# Designing a minibinder against a stress-response A/B barrel protein

A lysine on a target loop stands out at this site, offering a positive charge, a long aliphatic stem and an accessible backbone. The target is a bacterial stress-response A/B barrel domain-containing protein, and the binder is a 65-residue helical miniprotein. All structures and binding outcomes here come from computation, not from measurement.

Target: MIRHIVLLTWTDDATDEQKAAVAKHLGELPAVIPQLRRYDLGSDLGLAAAGNSDFAIVAEFDSVADYEVYRDHPQHHAVINEHIVPIKAGRAAIQYEF

Starting binder: SMSEADRRKARRLLDLMEESAKREGGLSPEQAAMIDAAYRALENGAPREEVERLLYDIVREFFTV

The binder's helix 1 and the following loop run along the target's N81 to R91, including that lysine, K88. Helix 3 faces the target's R71 to I80, and the binder's terminal V65 sits among the target's V6, L8, I57, I80 and I84. Mutations are always in the binder, and each mutant is compared with the parent, meaning the best design so far.

## Helix 1 and the C-terminal end

The first mutant is R23Q/F62M/F63Y. In the parent, R23 rests against the target's T11 and hydrogen bonds to its K88 backbone, F62 grazes its R91, and F63 lies against its V85 and K88. Relative to the parent, the trio seems to disfavor complex formation in the model, and is dropped. Q23 loses the hydrogen bond, M62 stays peripheral, and Y63 additionally reaches the target's I80. The lost bond may matter, but no single mutation can be blamed.

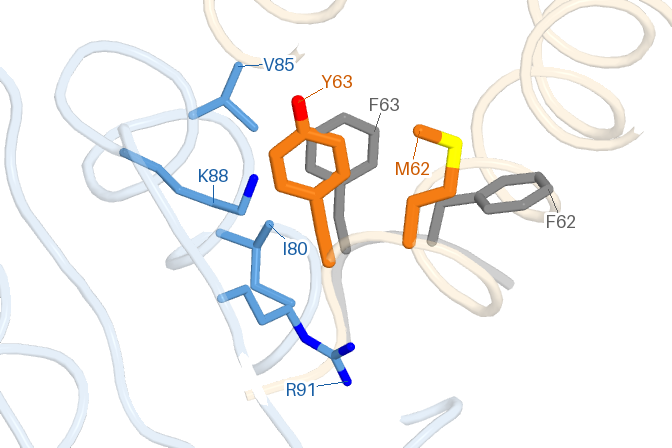
F63Y and F62M near the target's I80, V85, K88 and R91, with old side chains gray, new ones orange and target residues blue. The close-ups each come from a single predicted structure, whose polar contacts are dashed; a bond that most other predictions lack is treated as absent in the text.

L16M changes a helix 1 leucine that leans on the target's P86. Binding with L16M is predicted to hold, and the parent stays. Methionine keeps the proline contact, so another nonpolar side chain of similar size apparently serves equally well.

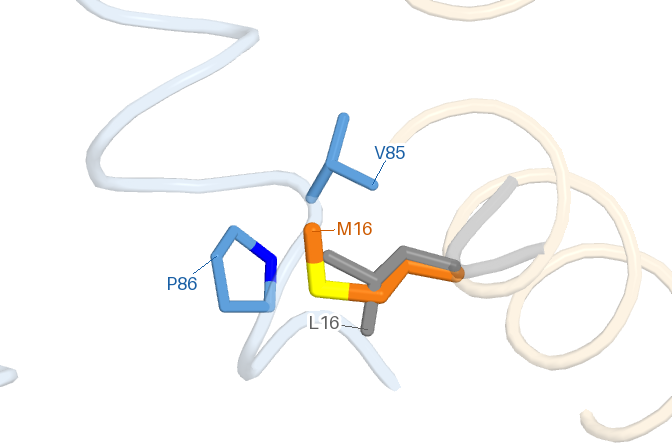
L16M beside the target's V85 and P86.

L13M/L16A/F62H alters L13, which touches the target's N81, along with the P86 contact and the peripheral F62. Incorporating all three is expected to reduce affinity, so they are discarded. M13 still meets N81, but A16 only brushes the target's V85, H62 makes no lasting contact, and the binder's M17 comes away from V85. Thinner nonpolar coverage is a plausible cause.

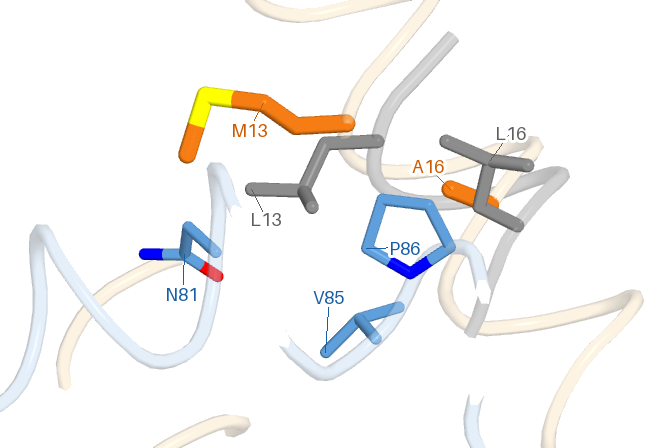
L13M and L16A near the target's N81, V85 and P86.

L13A alone trims the leucine lying against the target's N81. The model suggests that this disfavors the complex, and the parent is retained. Alanine no longer reaches the target. Although the binder's E24 gains contact with K88, its L16 leaves P86, M17 leaves V85, and S20 loses its hydrogen bond to the K88 backbone. In this background, L13 may help seat the whole helix.

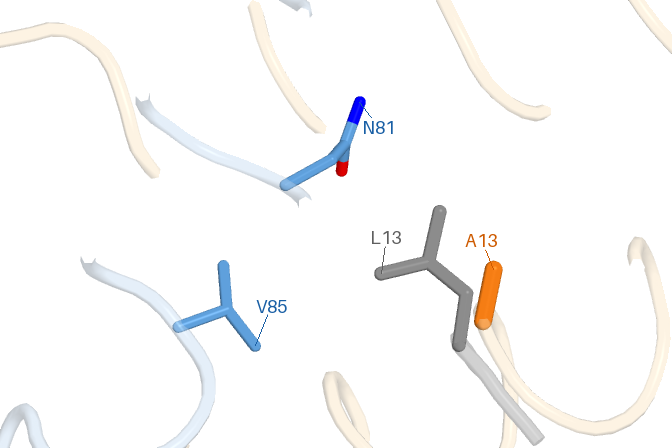
L13A opposite the target's N81 and V85.

Over on helix 3, R60Y replaces an arginine that forms a salt bridge with the target's D72 while lying against the like-charged R71. Predicted binding with R60Y worsens sharply, and arginine stays. Tyrosine keeps the R71 contact but loses the salt bridge. Removing repulsion from R71 apparently cannot offset the loss of the charge pair, the awkwardness of a rigid ring here, or both.

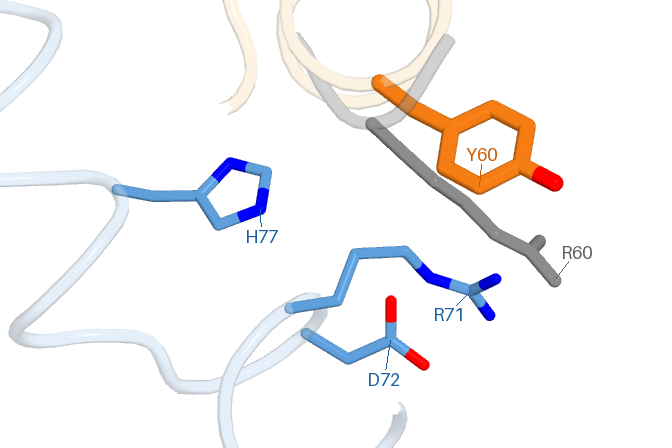
R60Y with the target's R71, D72 and H77.

L13M now tests methionine by itself in place of the leucine touching the target's N81. Incorporating it is expected to lower affinity, and it is set aside. M13 retains that contact, yet the binder's M17 again loses the target's V85. Leucine's branched shape may support the neighboring packing better. This mutation could also account for some of the predicted loss with L13M/L16A/F62H.

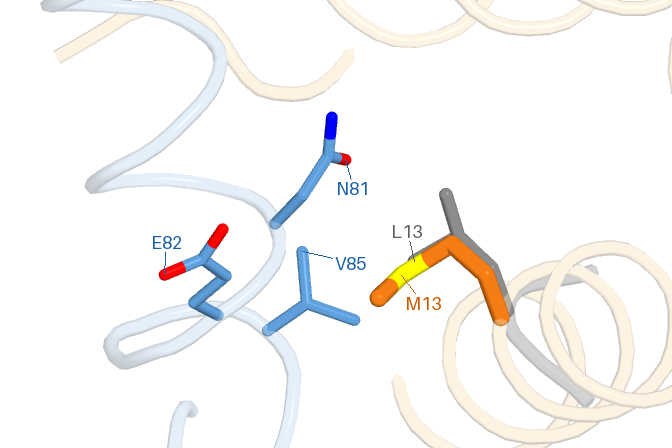
L13M near the target's N81, E82 and V85.

## Across helices 1 and 3

L13A/M17L/Y56N changes the residues against the target's N81 and V85, plus Y56, which touches the target's D72 and H77 and hydrogen bonds to D72. Relative to the parent, the combination seems to leave modelled complex formation unaffected, and is not adopted. A13 makes no stable contact, L17 keeps V85, and N56 keeps only H77. The binder also loses its L16 contact with P86, its S20 bond to the K88 backbone and its R60 salt bridge.

These contacts don't explain the tie. M17L or Y56N may compensate for L13A, and the salt bridge is evidently not essential in every background.

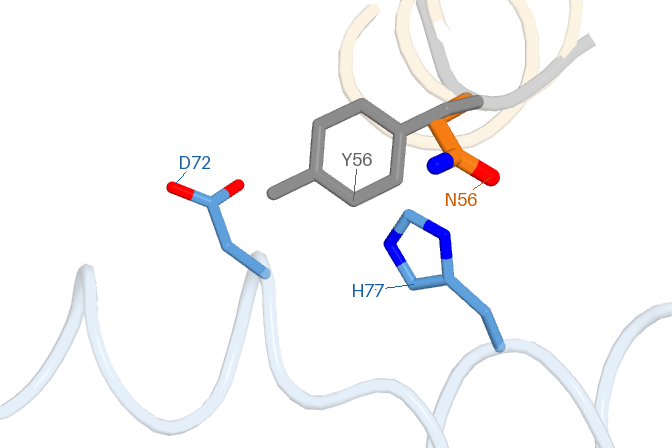
Y56N beside the target's D72 and H77.

R23M/F63Y/T64F revisits R23, at the target's T11 and K88, and F63, at its V85 and K88. It also replaces T64, whose backbone hydrogen bonds to the target's R91. Binding is predicted to worsen greatly, so none is kept. M23 touches T11 and A89 without the K88 bond, and both Y63 and M17 lose V85. F64 keeps its backbone bond and presses against the target's H4, Y67, Y70, R71 and H76. Crowding by the ring could be disturbing its neighbors, though the effects aren't separated.

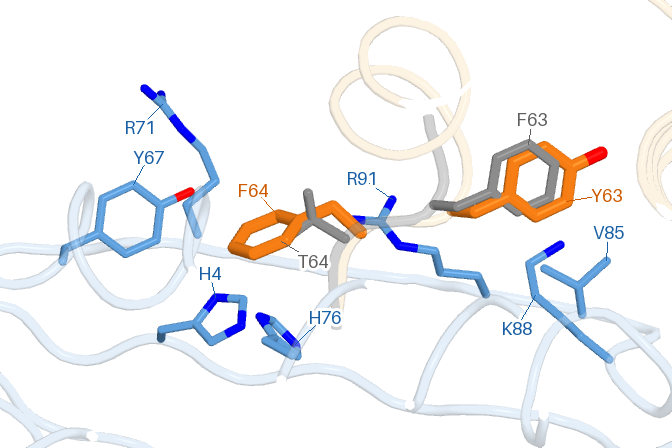
T64F and F63Y among the target's H4, Y67, R71, H76, V85, K88 and R91.

Y56F removes the hydroxyl from the tyrosine that hydrogen bonds to the target's D72 and lies against D72 and H77. Incorporating Y56F is expected to boost affinity, and this becomes the parent. Phenylalanine preserves the packing without the hydrogen bond. Perhaps that bond never repaid the cost of stripping water from the hydroxyl and carboxylate, especially with the binder's R60 already pairing with D72.

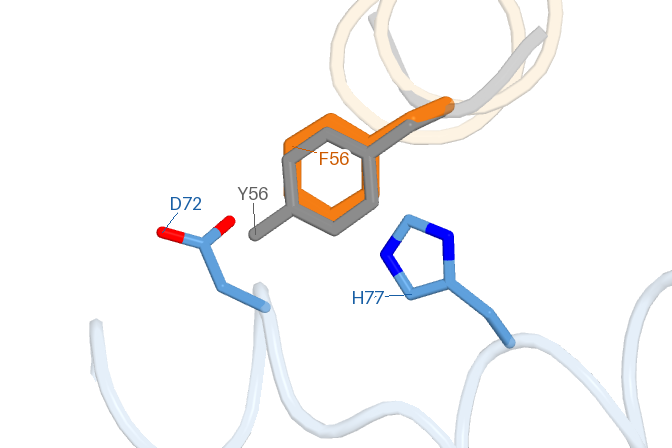
Y56F against the target's D72 and H77.

## The K88 loop and its neighbors

E24D shortens a binder glutamate that forms a salt bridge with the target's K88, touches A89 and G90, and hydrogen bonds to the R91 backbone. Relative to the parent, E24D seems to favor the modelled complex, so it is carried forward. Aspartate keeps all those interactions, and a backbone-to-backbone hydrogen bond forms with A89. The binder's R23 trades its K88 bond for contact with A89. The shorter acid probably fits more snugly while supplying the same charge.

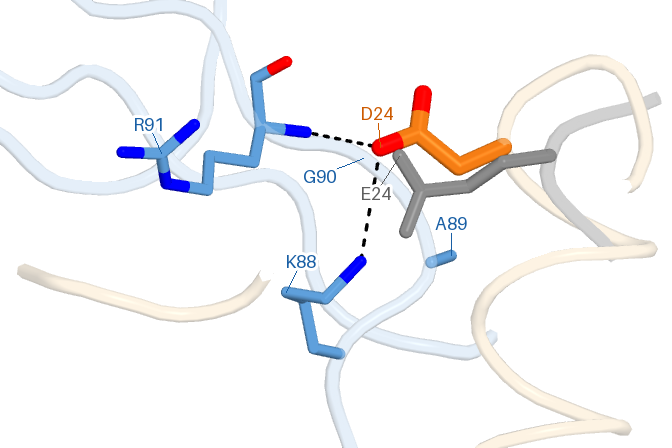
E24D alongside the target's K88, A89, G90 and R91.

M17Q puts a polar amide where methionine covers the target's V85. Binding with M17Q is predicted to worsen, and methionine stays. Q17 still touches V85 and hydrogen bonds to the target's N81, while the binder's R23 bonds to the V85 and K88 backbones. However, L13 loses V85, R23 loses A89, and D24 loses its backbone bond to A89. The new polar contacts seem a poor exchange for nonpolar packing around the valine.

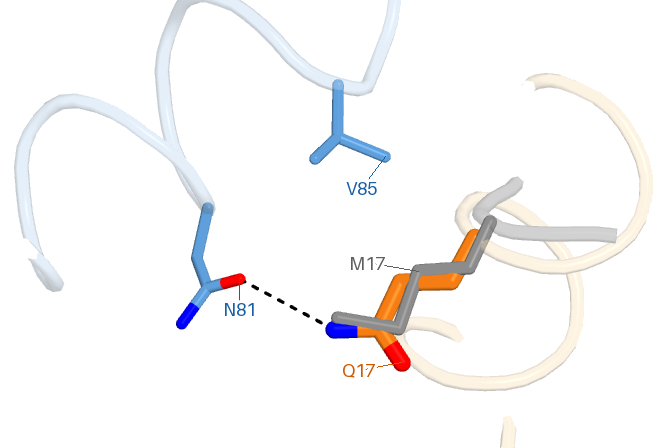
M17Q near the target's N81 and V85.

## Helix 3 and the tail

M17Q/V59T/T64N combines that same mutation with changes to V59, which sits against the target's H77 and I80, and T64, which now touches its R71 as well as bonding to R91. Incorporating the set is not expected to alter affinity, and the parent remains. T59 keeps valine's contacts and adds a hydrogen bond to the target's N81, while N64 adds one to Y67. Q17 touches V85 without bonding to N81, and the same V85 and A89 contacts vanish as with M17Q alone. V59T and T64N together appear to offset the glutamine's cost.

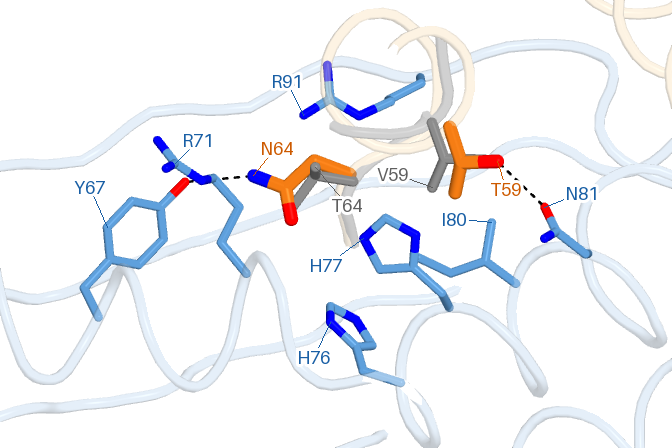
T64N and V59T near the target's Y67, R71, H77, I80, N81 and R91.

V59P places proline at the helix 3 position facing the target's H77 and I80. The model suggests that it strongly disfavors complex formation, and it is discarded. P59 keeps only H77, the binder's L13 and F63 both lose the target's V85, and D24 loses its backbone bond to A89. Proline lacks the amide hydrogen a helix needs, so distortion may be spreading through the interface.

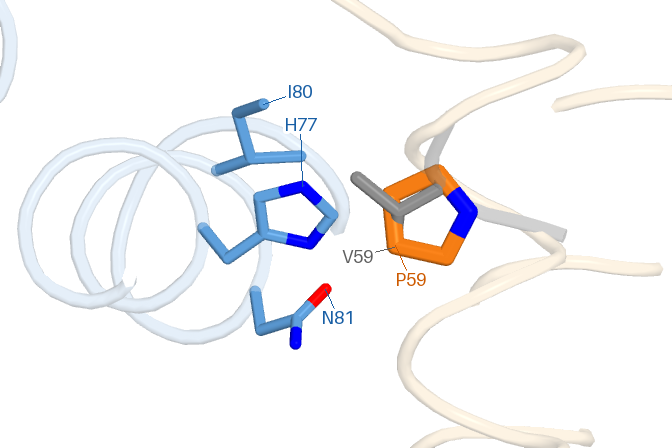
V59P beside the target's H77, I80 and N81.

K22L/V59T/T64N again changes the valine at the target's H77 and I80 and the threonine at its R71 and R91, this time with K22, which has no consistent target contact. Predicted binding improves, and all three enter the parent. T59 again hydrogen bonds to the target's N81 and N64 to its Y67, while L22 stays clear of the target. The added bonds are a reasonable explanation, but an indirect effect of K22L cannot be excluded.

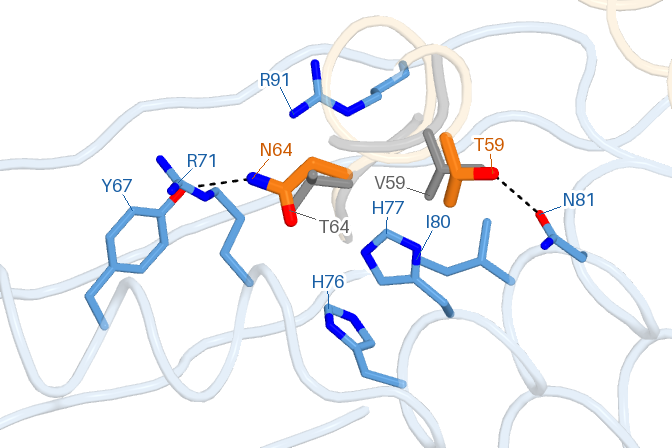
T64N and V59T with the target's Y67, R71, H77, I80, N81 and R91.

T59A cuts back the threonine that touches the target's H77 and I80 and bonds to N81. Incorporating T59A is expected to reduce affinity, so threonine is kept. Alanine only skims those residues. Because it suits a helix well, the likely problem is lost packing and hydrogen bonding rather than a damaged fold.

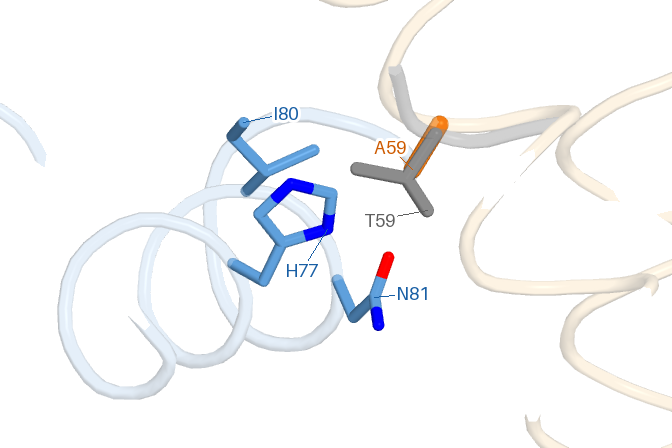
T59A facing the target's H77, I80 and N81.

N64F replaces the asparagine that bonds to the target's Y67 and, through its backbone, to R91. Relative to the parent, it seems to disfavor the predicted complex, and is not retained. F64 keeps the backbone bond, loses the Y67 bond, and again meets the target's H4, Y67, Y70, R71 and H76. More contact need not mean a better fit, and this partly polar cleft may accommodate a large ring poorly.

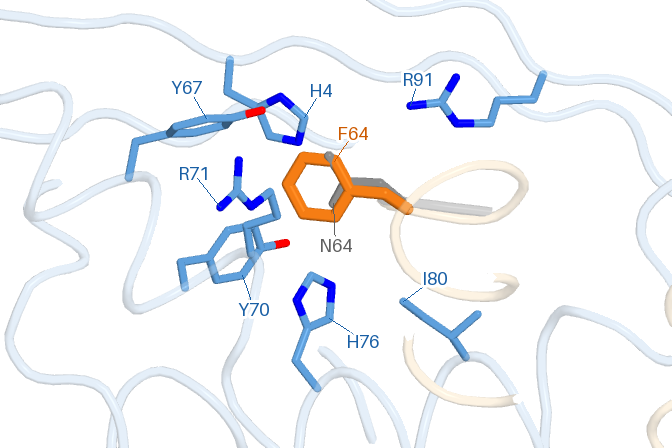
N64F among the target's H4, Y67, Y70, R71, H76 and R91.

## Central contacts and outer positions

L16F/R23G/F56L changes the binder's contacts with the target's P86, its T11, and its D72 and H77, respectively. Binding is predicted to worsen substantially, and the parent stands. F16 still meets P86, but G23 loses T11 and merely grazes A89, and L56 retains only H77. Glycine may also loosen the end of helix 1, though the damage cannot be assigned to one mutation.

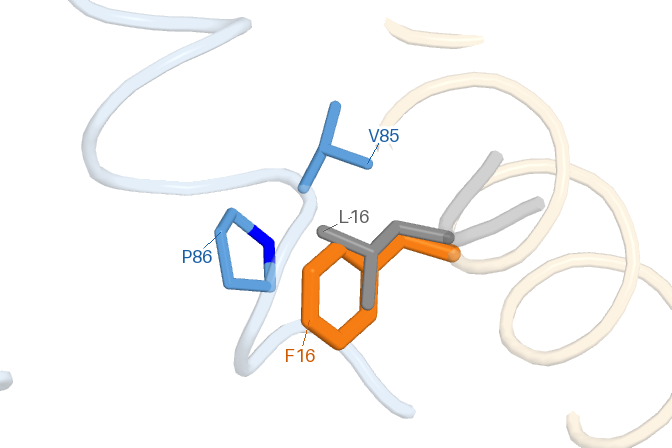
L16F next to the target's V85 and P86.

N64T restores the original threonine in place of the asparagine bonded to the target's Y67 and R91. Incorporating it is not expected to change affinity, so N64 stays. T64 keeps the R91 backbone bond and exchanges the Y67 bond for contact with the target's R71. The Y67 bond therefore looks dispensable, which points to V59T, K22L or both as the source of the earlier gain.

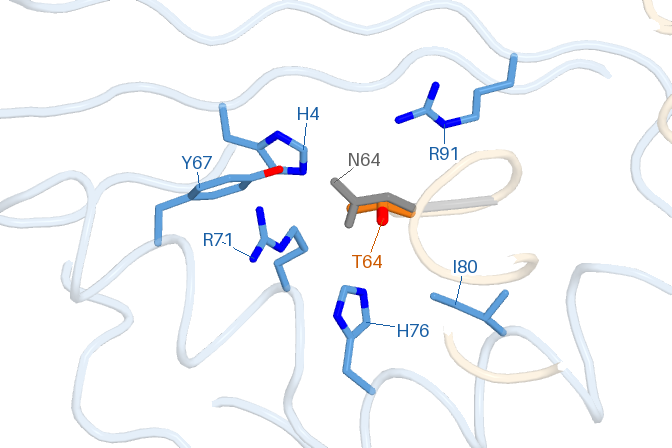
N64T near the target's Y67, R71 and R91.

R48E reverses the charge of a helix 3 residue with no regular target contact. Relative to the parent, it seems to leave the computed complex just as favorable, and is not adopted. E48 also stays away from the target, which probably explains why its charge matters little.

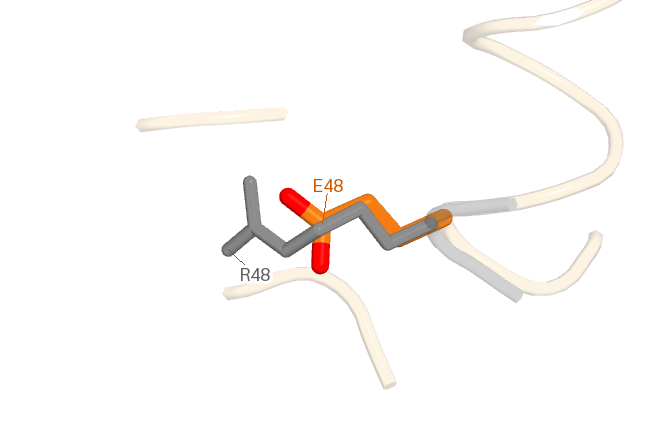
R48E, with no target residue close enough to be drawn.

## What this target wants from a binder

The best design carries K22L/E24D/Y56F/V59T/T64N. It is predicted to bind far better than the starting design, with a confidently modelled interface.

Final binder: SMSEADRRKARRLLDLMEESALRDGGLSPEQAAMIDAAYRALENGAPREEVERLLFDITREFFNV

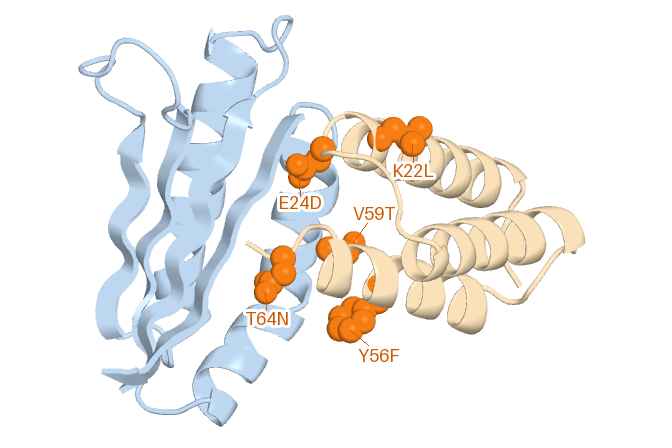
The whole final complex, with the target pale blue, the binder pale orange and side chains that differ from the start as orange spheres.

On helix 1, the predictions favor nonpolar coverage of the target's N81, V85 and P86, with leucine at binder position 13, leucine or methionine at 16, and methionine over glutamine at 17. At 24 they favor a short acid beside the target's K88. The binder's S20, which also bonds to K88, and its terminal V65, tucked into a hydrophobic pocket, are never mutated, so their importance is inferred from structure alone.

On helix 3 and the tail, the predictions favor phenylalanine over tyrosine at 56, arginine at 60 near the target's D72, and a small polar residue at 64. Position 59 suits a branched side chain against the target's H77 and I80, with threonine also reaching N81. R23 and F63 are sensible to keep, although they are only changed in combinations.

The predictions argue against proline or alanine at 59, tyrosine at 60, phenylalanine at 64, and alanine or methionine as a lone change at 13. Across this site, they favor a close fit over simply adding contacts or hydrogen bonds.